The target is a bacterial DUF448 domain-containing protein.

Target sequence: MSFARPSARAVHVPMRTCVGCRRRAPAAELLRVHRAGDGVLALGAGPGRGAWLCGEPSTLTCFDQAVRRRALARTLRAALSATELAELRATLEGRRLGGPTPEETKA

Starting nanobody, numbered sequentially along the chain: QVQLQESGGGLVQPGGSLRLSCAASGDISGIYLVGWYRQSPGKQRELVATITVGGSTKHVYSVKGRFTISRENAKNAWYLQMNSLKPEDTGVYYCHAQEVGGVESWGQGTQVTVSS

Modelled complex:
Amino acid sequence: MSFARPSARAVHVPMRTCVGCRRRAPAAELLRVHRAGDGVLALGAGPGRGAWLCGEPSTLTCFDQAVRRRALARTLRAALSATELAELRATLEGRRLGGPTPEETKA
Amino acid sequence: QVQLQESGGGLVQPGGSLRLSCAASGDISGIYLVGWYRQSPGKQRELVATITVGGSTKHVYSVKGRFTISRENAKNAWYLQMNSLKPEDTGVYYCHAQEVGGVESWGQGTQVTVSS
Repeated sequence: MSFARPSARAVHVPMRTCVGCRRRAPAAELLRVHRAGDGVLALGAGPGRGAWLCGEPSTLTCFDQAVRRRALARTLRAALSATELAELRATLEGRRLGGPTPEETKA
Repeated sequence: QVQLQESGGGLVQPGGSLRLSCAASGDISGIYLVGWYRQSPGKQRELVATITVGGSTKHVYSVKGRFTISRENAKNAWYLQMNSLKPEDTGVYYCHAQEVGGVESWGQGTQVTVSS
């Protein structure tokens, strides 16, 4: 009696770490921020290094934590201005899905 | 280093209004976000509202429609207009600023008491 080991490729779910809260999650559940070719911060797919953030409802909390920890600038290898951070934050807020409002306590 | 000073707290009756002010000294050019937080006795400090340097605002659900965060144009000051105050709004209110480099600044706090 003989049997060959099954030759099956493992299904790999790409995992990324939120730069704000450090939670690991499938990349499909996170938002990606990167610096586009014109130097503008953008969301989604694109060239260069990406910084990953939790989706709703934690997106803004994790964004502000990433700034506090200096993780966003470090991951993107770029200095970030107050205006750039404010604009990115507003863009992240605009991607918020309809539904329950945020809880009354946030930190 | 930015220093923050709150003012405008006090004692008011339910249904009343107060306007809190936060004045900043120092170089504010790095501030991207300002917020108001509050803390009731025995509870954790909680966010109330934020405003970015670009003017985008966000208010937590419990104060939406009653409180408004704003910035005084061309000045180093931020405000929290508080209307239709309730006893559960009682607490110490803190101004908070976050800068691009990760530096945070907190004011000393101003007491708001809404007595029934």

All structures and shifts in binding described here come from computation, not measurement.

What does E99Q, in CDR3, do to the starting design? Predicted binding becomes far weaker. The binder's Glu99 only grazes the target's Val67, yet with glutamine, similar in size but uncharged, the complex cannot be modelled reliably. So slight a contact does not explain the loss. The starting design remains the incumbent.

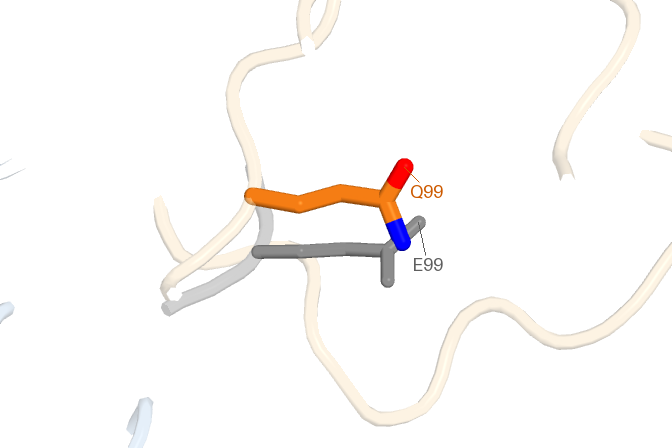
E99Q in close-up, with the old side chain gray and the new one orange; target residues, blue in these views, are too distant to appear here. Here and below, any dashes link polar atoms that lie close in one sampled model; only those that persist from model to model count as bonds in the text.

How does the CDR1 pair S29E/G30N fare? It is predicted to bind worse and is dropped. Both binder positions brush the target's Ala82 before and after, so the larger polar side chains gain nothing visible. The contacts reveal neither the cause nor which change is responsible.

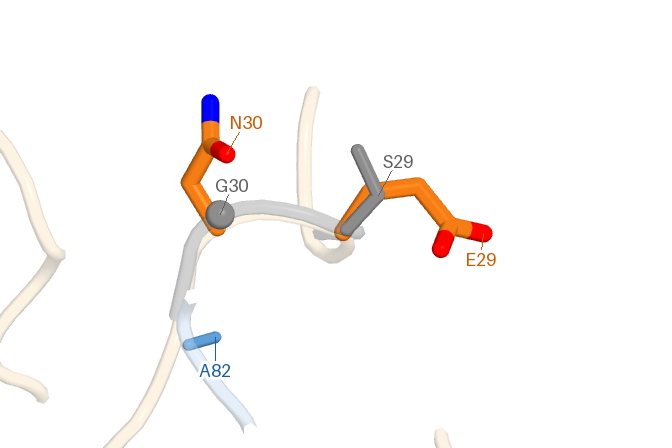
S29E/G30N beside the target's Ala82.

What follows from L33Y, also in CDR1? The variant is predicted to bind much worse, and leucine stays. The binder's Leu33 rests against the target's Arg89, whose long side chain offers some nonpolar surface. With tyrosine, no dependable binding arrangement emerges, perhaps because a rigid ring needs more room than this spot allows.

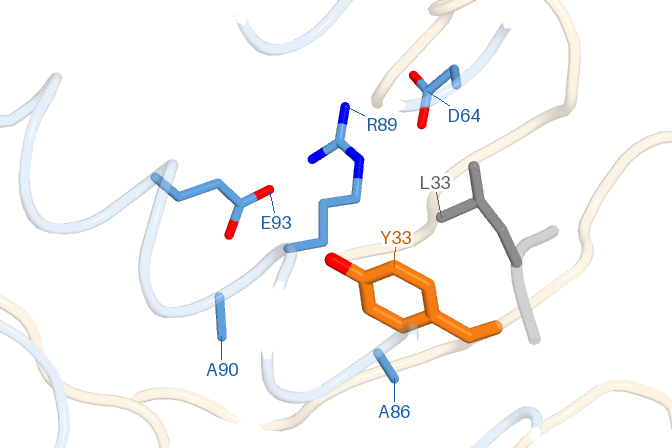
L33Y with the target's Asp64, Ala86, Arg89, Ala90 and Glu93.

And S29I/K58D, spanning CDR1 and CDR2? Predicted binding is far weaker, so neither change is kept. The binder's Ser29 only skims the target's Ala82, while Lys58 lies against the target's Leu60 and Glu93, near the like charge of Arg96. The variant's placement is uncertain. Aspartate might suit Arg96 but repel Glu93, though its effect cannot be separated from that of Ile29.

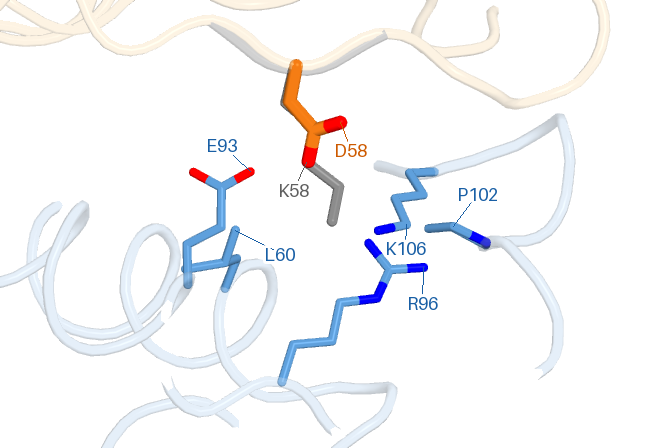
K58D, laid onto the earlier design's pose, with the target's Leu60, Glu93 and Arg96.

Where does S56I, in CDR2, leave the design? It is predicted to bind worse than the incumbent, which stands. The binder's Ser56 hydrogen-bonds to the target's Glu93, whereas isoleucine makes only faint contact with Ala90. The binder's Lys58 also loses its contact with the target's Leu60. A branched, nonpolar side chain seems to disturb this edge of the interface while giving little back.

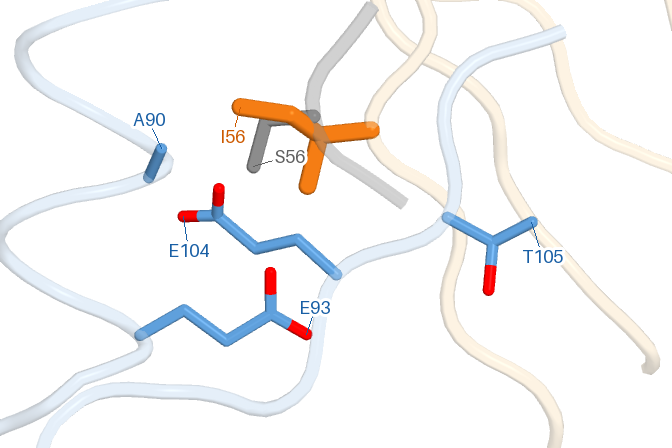
S56I near the target's Ala90 and Glu93.

What is the effect of Y32I in CDR1? Predicted binding is much weaker, and the change is discarded. The binder's Tyr32 nestles among the target's Phe63, Val67, Ala82 and Leu85 and hydrogen-bonds to Asp64. The isoleucine variant has no trustworthy modelled position. Though hydrophobic, it lacks both the flat ring and the hydroxyl, which together probably match this patch.

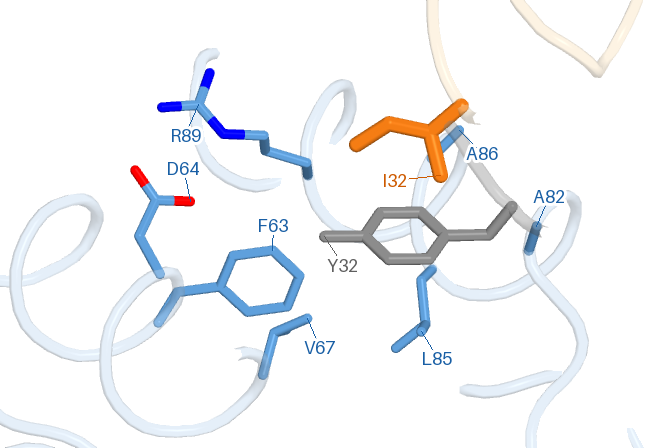
Y32I among the target's Phe63, Asp64, Val67, Ala82 and Leu85.

How do two arginines, K58R/G102R, compare with the incumbent? The pair is predicted to bind far worse and is set aside. The binder's Lys58 adjoins the target's Leu60 and Glu93, and Gly102 in CDR3 lightly touches the target's Val67 and Arg68. The new complex is too uncertain to read. Either arginine could bring bulk and positive charge too close to a target arginine, Arg96 or Arg68, but this round isolates neither.

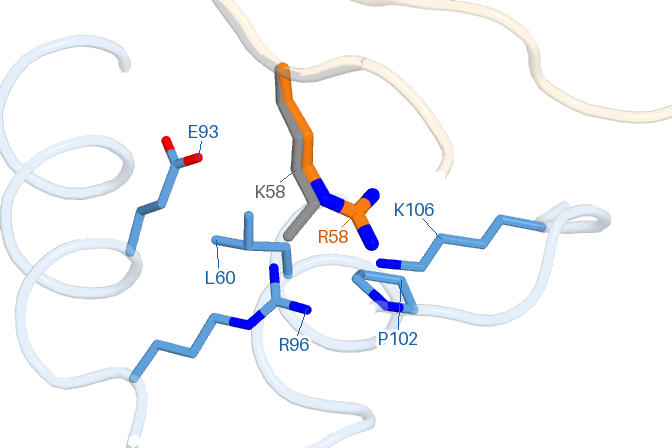
K58R, laid onto the earlier design's pose, near the target's Leu60, Glu93 and Arg96.

What happens with G101T in CDR3? Predicted binding is essentially unchanged, and the incumbent stays. The binder's Gly101 hydrogen-bonds to the target's Arg70 through its backbone, and threonine does the same. A bond made by the main chain can survive a new side chain, which probably explains the tolerance.

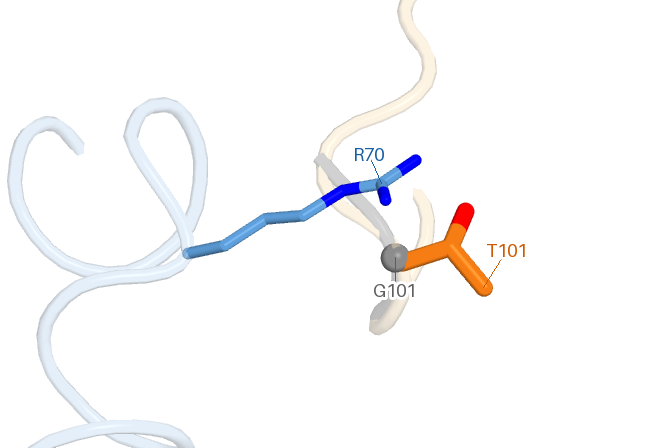
G101T next to the target's Arg70.

What about two aspartates, S56D/G101D? This design is predicted to bind better and becomes the incumbent. The binder's Asp56 gives up serine's hydrogen bond to the target's Glu93 and settles against Ala90, so that bond is evidently dispensable. Asp101 keeps the backbone bond to the target's Arg70, and the binder's Val53 gains contact with the target's Ala82. Negative charge near Arg70 may help, but no salt bridge appears, and neither change can be credited alone.

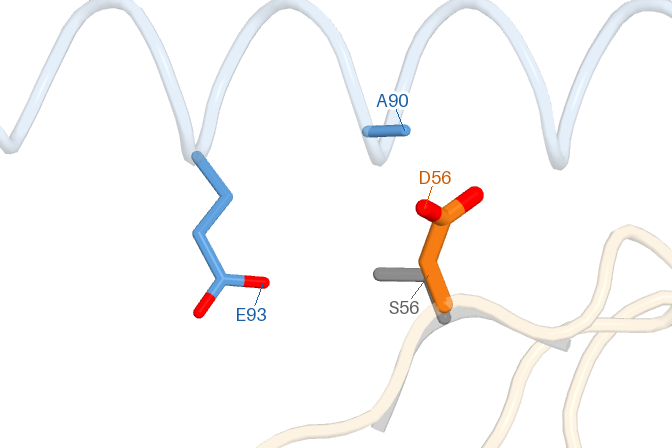
S56D with the target's Ala90 and Glu93.

What comes of a further pair of aspartates, G54D/E104D? Predicted binding is far weaker, and both are rejected. The binder's Gly54 in CDR2 just reaches the target's Ala86, while Glu104 in CDR3 lies along the target's Arg68 and forms a salt bridge with it. The variant cannot be placed with confidence. Asp54 might be repelled by the target's nearby Glu87, or the shorter Asp104 might fit Arg68 poorly.

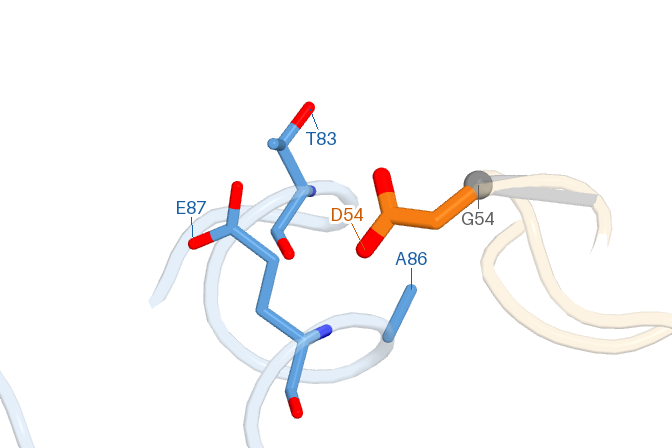
G54D, laid onto the earlier design's pose, facing the target's Thr83, Ala86 and Glu87.

How does V100L, in CDR3, turn out? It is predicted to bind much worse, so the incumbent holds. The binder's Val100 sits against the target's Ser81, Ala82 and Leu85, and with leucine no reliable complex is found. Both side chains are hydrophobic, which points to size or shape: leucine's extra carbon may overfill a tight space.

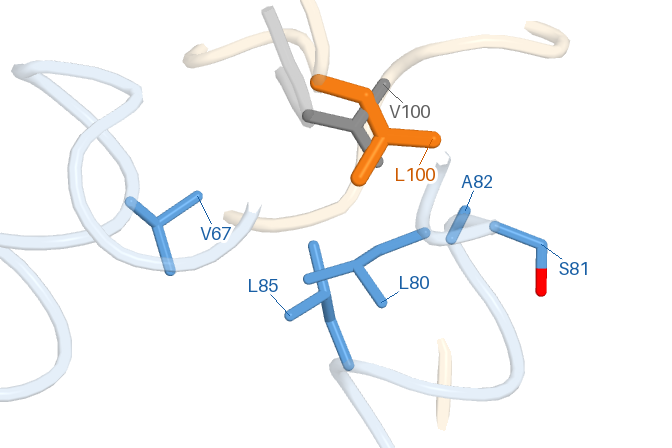
V100L amid the target's Val67, Leu80, Ser81, Ala82 and Leu85.

What does G54I do in CDR2? Predicted binding is stronger, and the change is carried forward. Where the binder's glycine scarcely meets the target's Ala86, isoleucine lies against both Ala86 and Glu87, although the binder's Thr52 loses its own contact with Ala86. The likely benefit is that a nonpolar side chain covers helix surface that glycine leaves open, without adding charge beside Glu87.

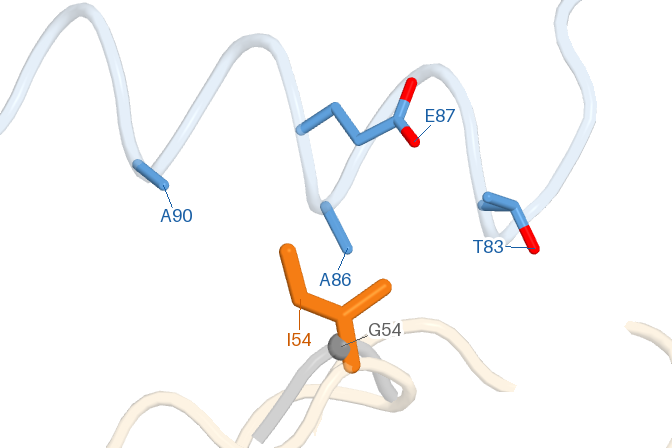
G54I alongside the target's Thr83, Ala86, Glu87 and Ala90.

How does Y32W compare with the incumbent? It is predicted to bind far worse, and tyrosine is retained. The binder's Tyr32 now contacts the target's Val67, Ala82 and Leu85 and still hydrogen-bonds to Asp64. Tryptophan extends to Phe63, Ala86 and Arg89 as well, but forfeits that bond. Elsewhere, the binder's Thr52 regains the target's Ala86, and the binder's Gln98 trades its hydrogen bond with the target's Arg68 side chain for one with that residue's backbone. Broader contact apparently cannot replace tyrosine's particular fit and polar link.

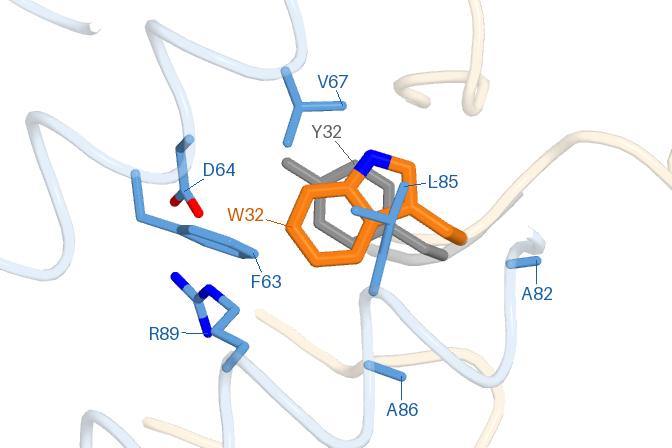
Y32W surrounded by the target's Phe63, Asp64, Val67, Ala82, Leu85, Ala86 and Arg89.

What is the result of V100A? The design is predicted to bind better and takes over as incumbent. The binder's Val100 presses on the target's Ala82 and Leu85, whereas alanine only brushes these, along with Val67, Leu80 and Ser81. Taken with the leucine result, this suggests a cramped site where a smaller side chain lets CDR3 sit more comfortably.

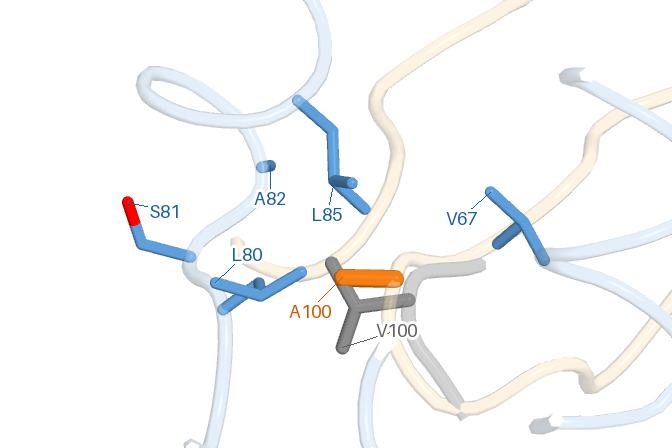
V100A with the target's Val67, Leu80, Ser81, Ala82 and Leu85.

Where does Y32V/E99F lead? Predicted binding is much weaker, and the pair is dropped. Valine removes the binder ring that meets the target's Val67, Ala82 and Leu85, along with the hydroxyl that bonds to Asp64, while phenylalanine replaces a glutamate that only grazes Val67. The resulting complex is poorly defined. Both positions have already proved sensitive to single changes, so either could be responsible.

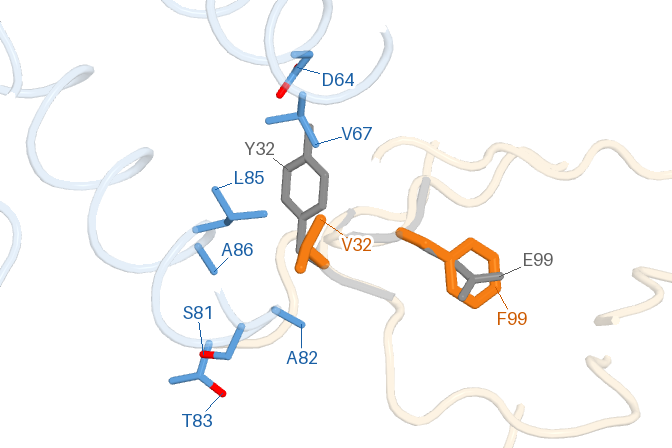
Y32V/E99F, laid onto the earlier design's pose, near the target's Asp64, Val67, Ala82 and Leu85.

What difference does L33V/E104Y make? Predicted binding stays about level, and the incumbent is kept. The binder's Leu33 leans on the target's Arg89, while the shorter valine only skims Arg89 and Asp64. Glu104, by now without its salt bridge, rests along the target's Arg68, as does the tyrosine replacing it. Both changes may be tolerated, or a gain from one may offset a loss from the other.

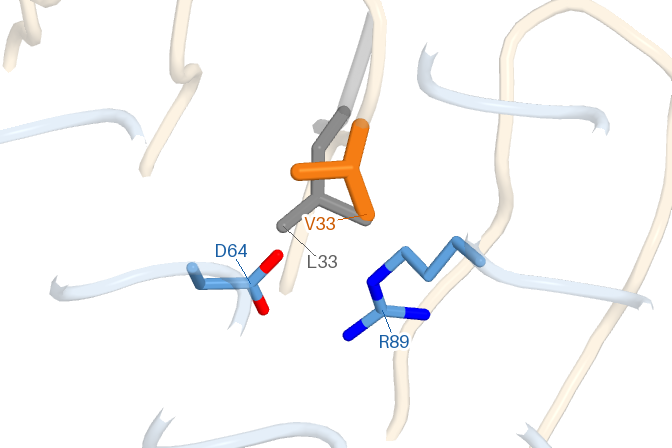
L33V near the target's Asp64 and Arg89.

How does the design respond to Q98F in CDR3? It is predicted to bind worse, so glutamine remains. The binder's Gln98 lies against the target's Arg68 and hydrogen-bonds both to it and to the backbone of Asp64. Phenylalanine contacts Asp64, Val67 and Arg68 but cannot make those bonds. The binder's Thr52 again reaches the target's Ala86, yet the added packing seems a poor exchange for the polar links.

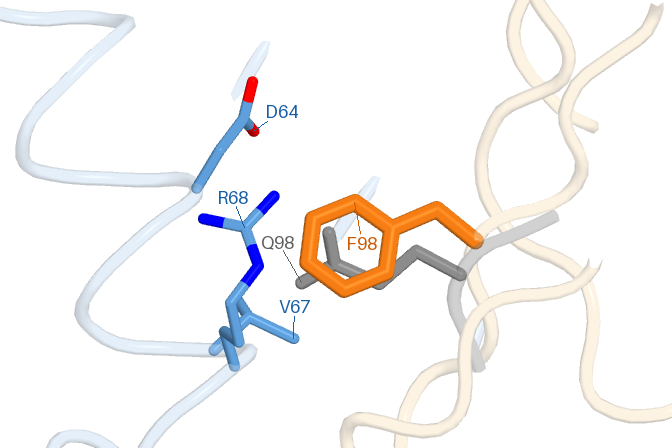
Q98F against the target's Asp64, Val67 and Arg68.

And G30Y, in CDR1? Predicted binding is much the same, and the change is not adopted. Like glycine, tyrosine at this binder position has only glancing contact with the target's Ala82, so the ring appears to find nothing useful to cover.

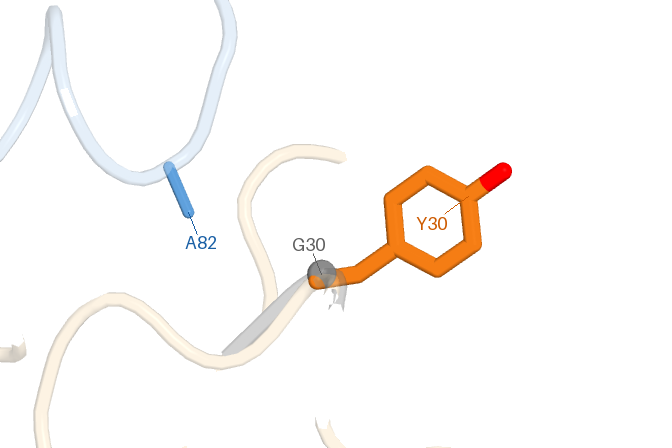
G30Y beside the target's Ala82.

The best design overall carries G54I/S56D/V100A/G101D. It is predicted to bind far better than the starting nanobody, and its interface is modelled with confidence.

Its sequence is: QVQLQESGGGLVQPGGSLRLSCAASGDISGIYLVGWYRQSPGKQRELVATITVIGDTKHVYSVKGRFTISRENAKNAWYLQMNSLKPEDTGVYYCHAQEADGVESWGQGTQVTVSS

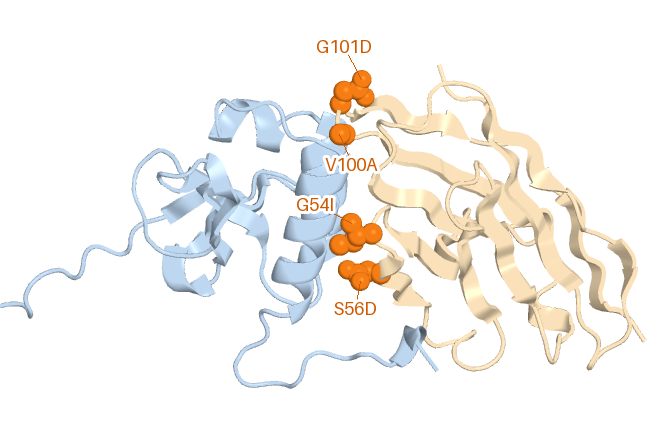
The whole final complex, with the target pale blue, the binder pale orange and the side chains that differ from the start as orange spheres.

The predictions favor a binder that covers the target's nonpolar helical patch at Val67, Ala82 and Leu85 and hydrogen-bonds around its rim. The binder's Tyr32 does both, reaching the target's Asp64, and no replacement tried matches it. In CDR3, they favor Gln98 for its bonds to the target's Asp64 backbone and Arg68, a small side chain such as alanine at 100, and a backbone bond from 101 to the target's Arg70. The binder's Glu104 lies along Arg68, though its charge may not be essential.

Along the target's helix from Ala82 to Glu93, the predictions favor aliphatic side chains on the binder: Val53 against Ala82, Ile54 against Ala86 and Glu87, and Leu33 against Arg89. The binder's Lys58 ends in a salt bridge with the target's Glu93, and Asp56 and Asp101 are supported only as a pair.

The changes to avoid, by these predictions, are extra bulk at binder positions 33 and 100, isoleucine at 56, and any trade of the hydrogen bonds at 32 or 98 for a larger ring. Glu99 is also best left alone, although its contacts do not show why.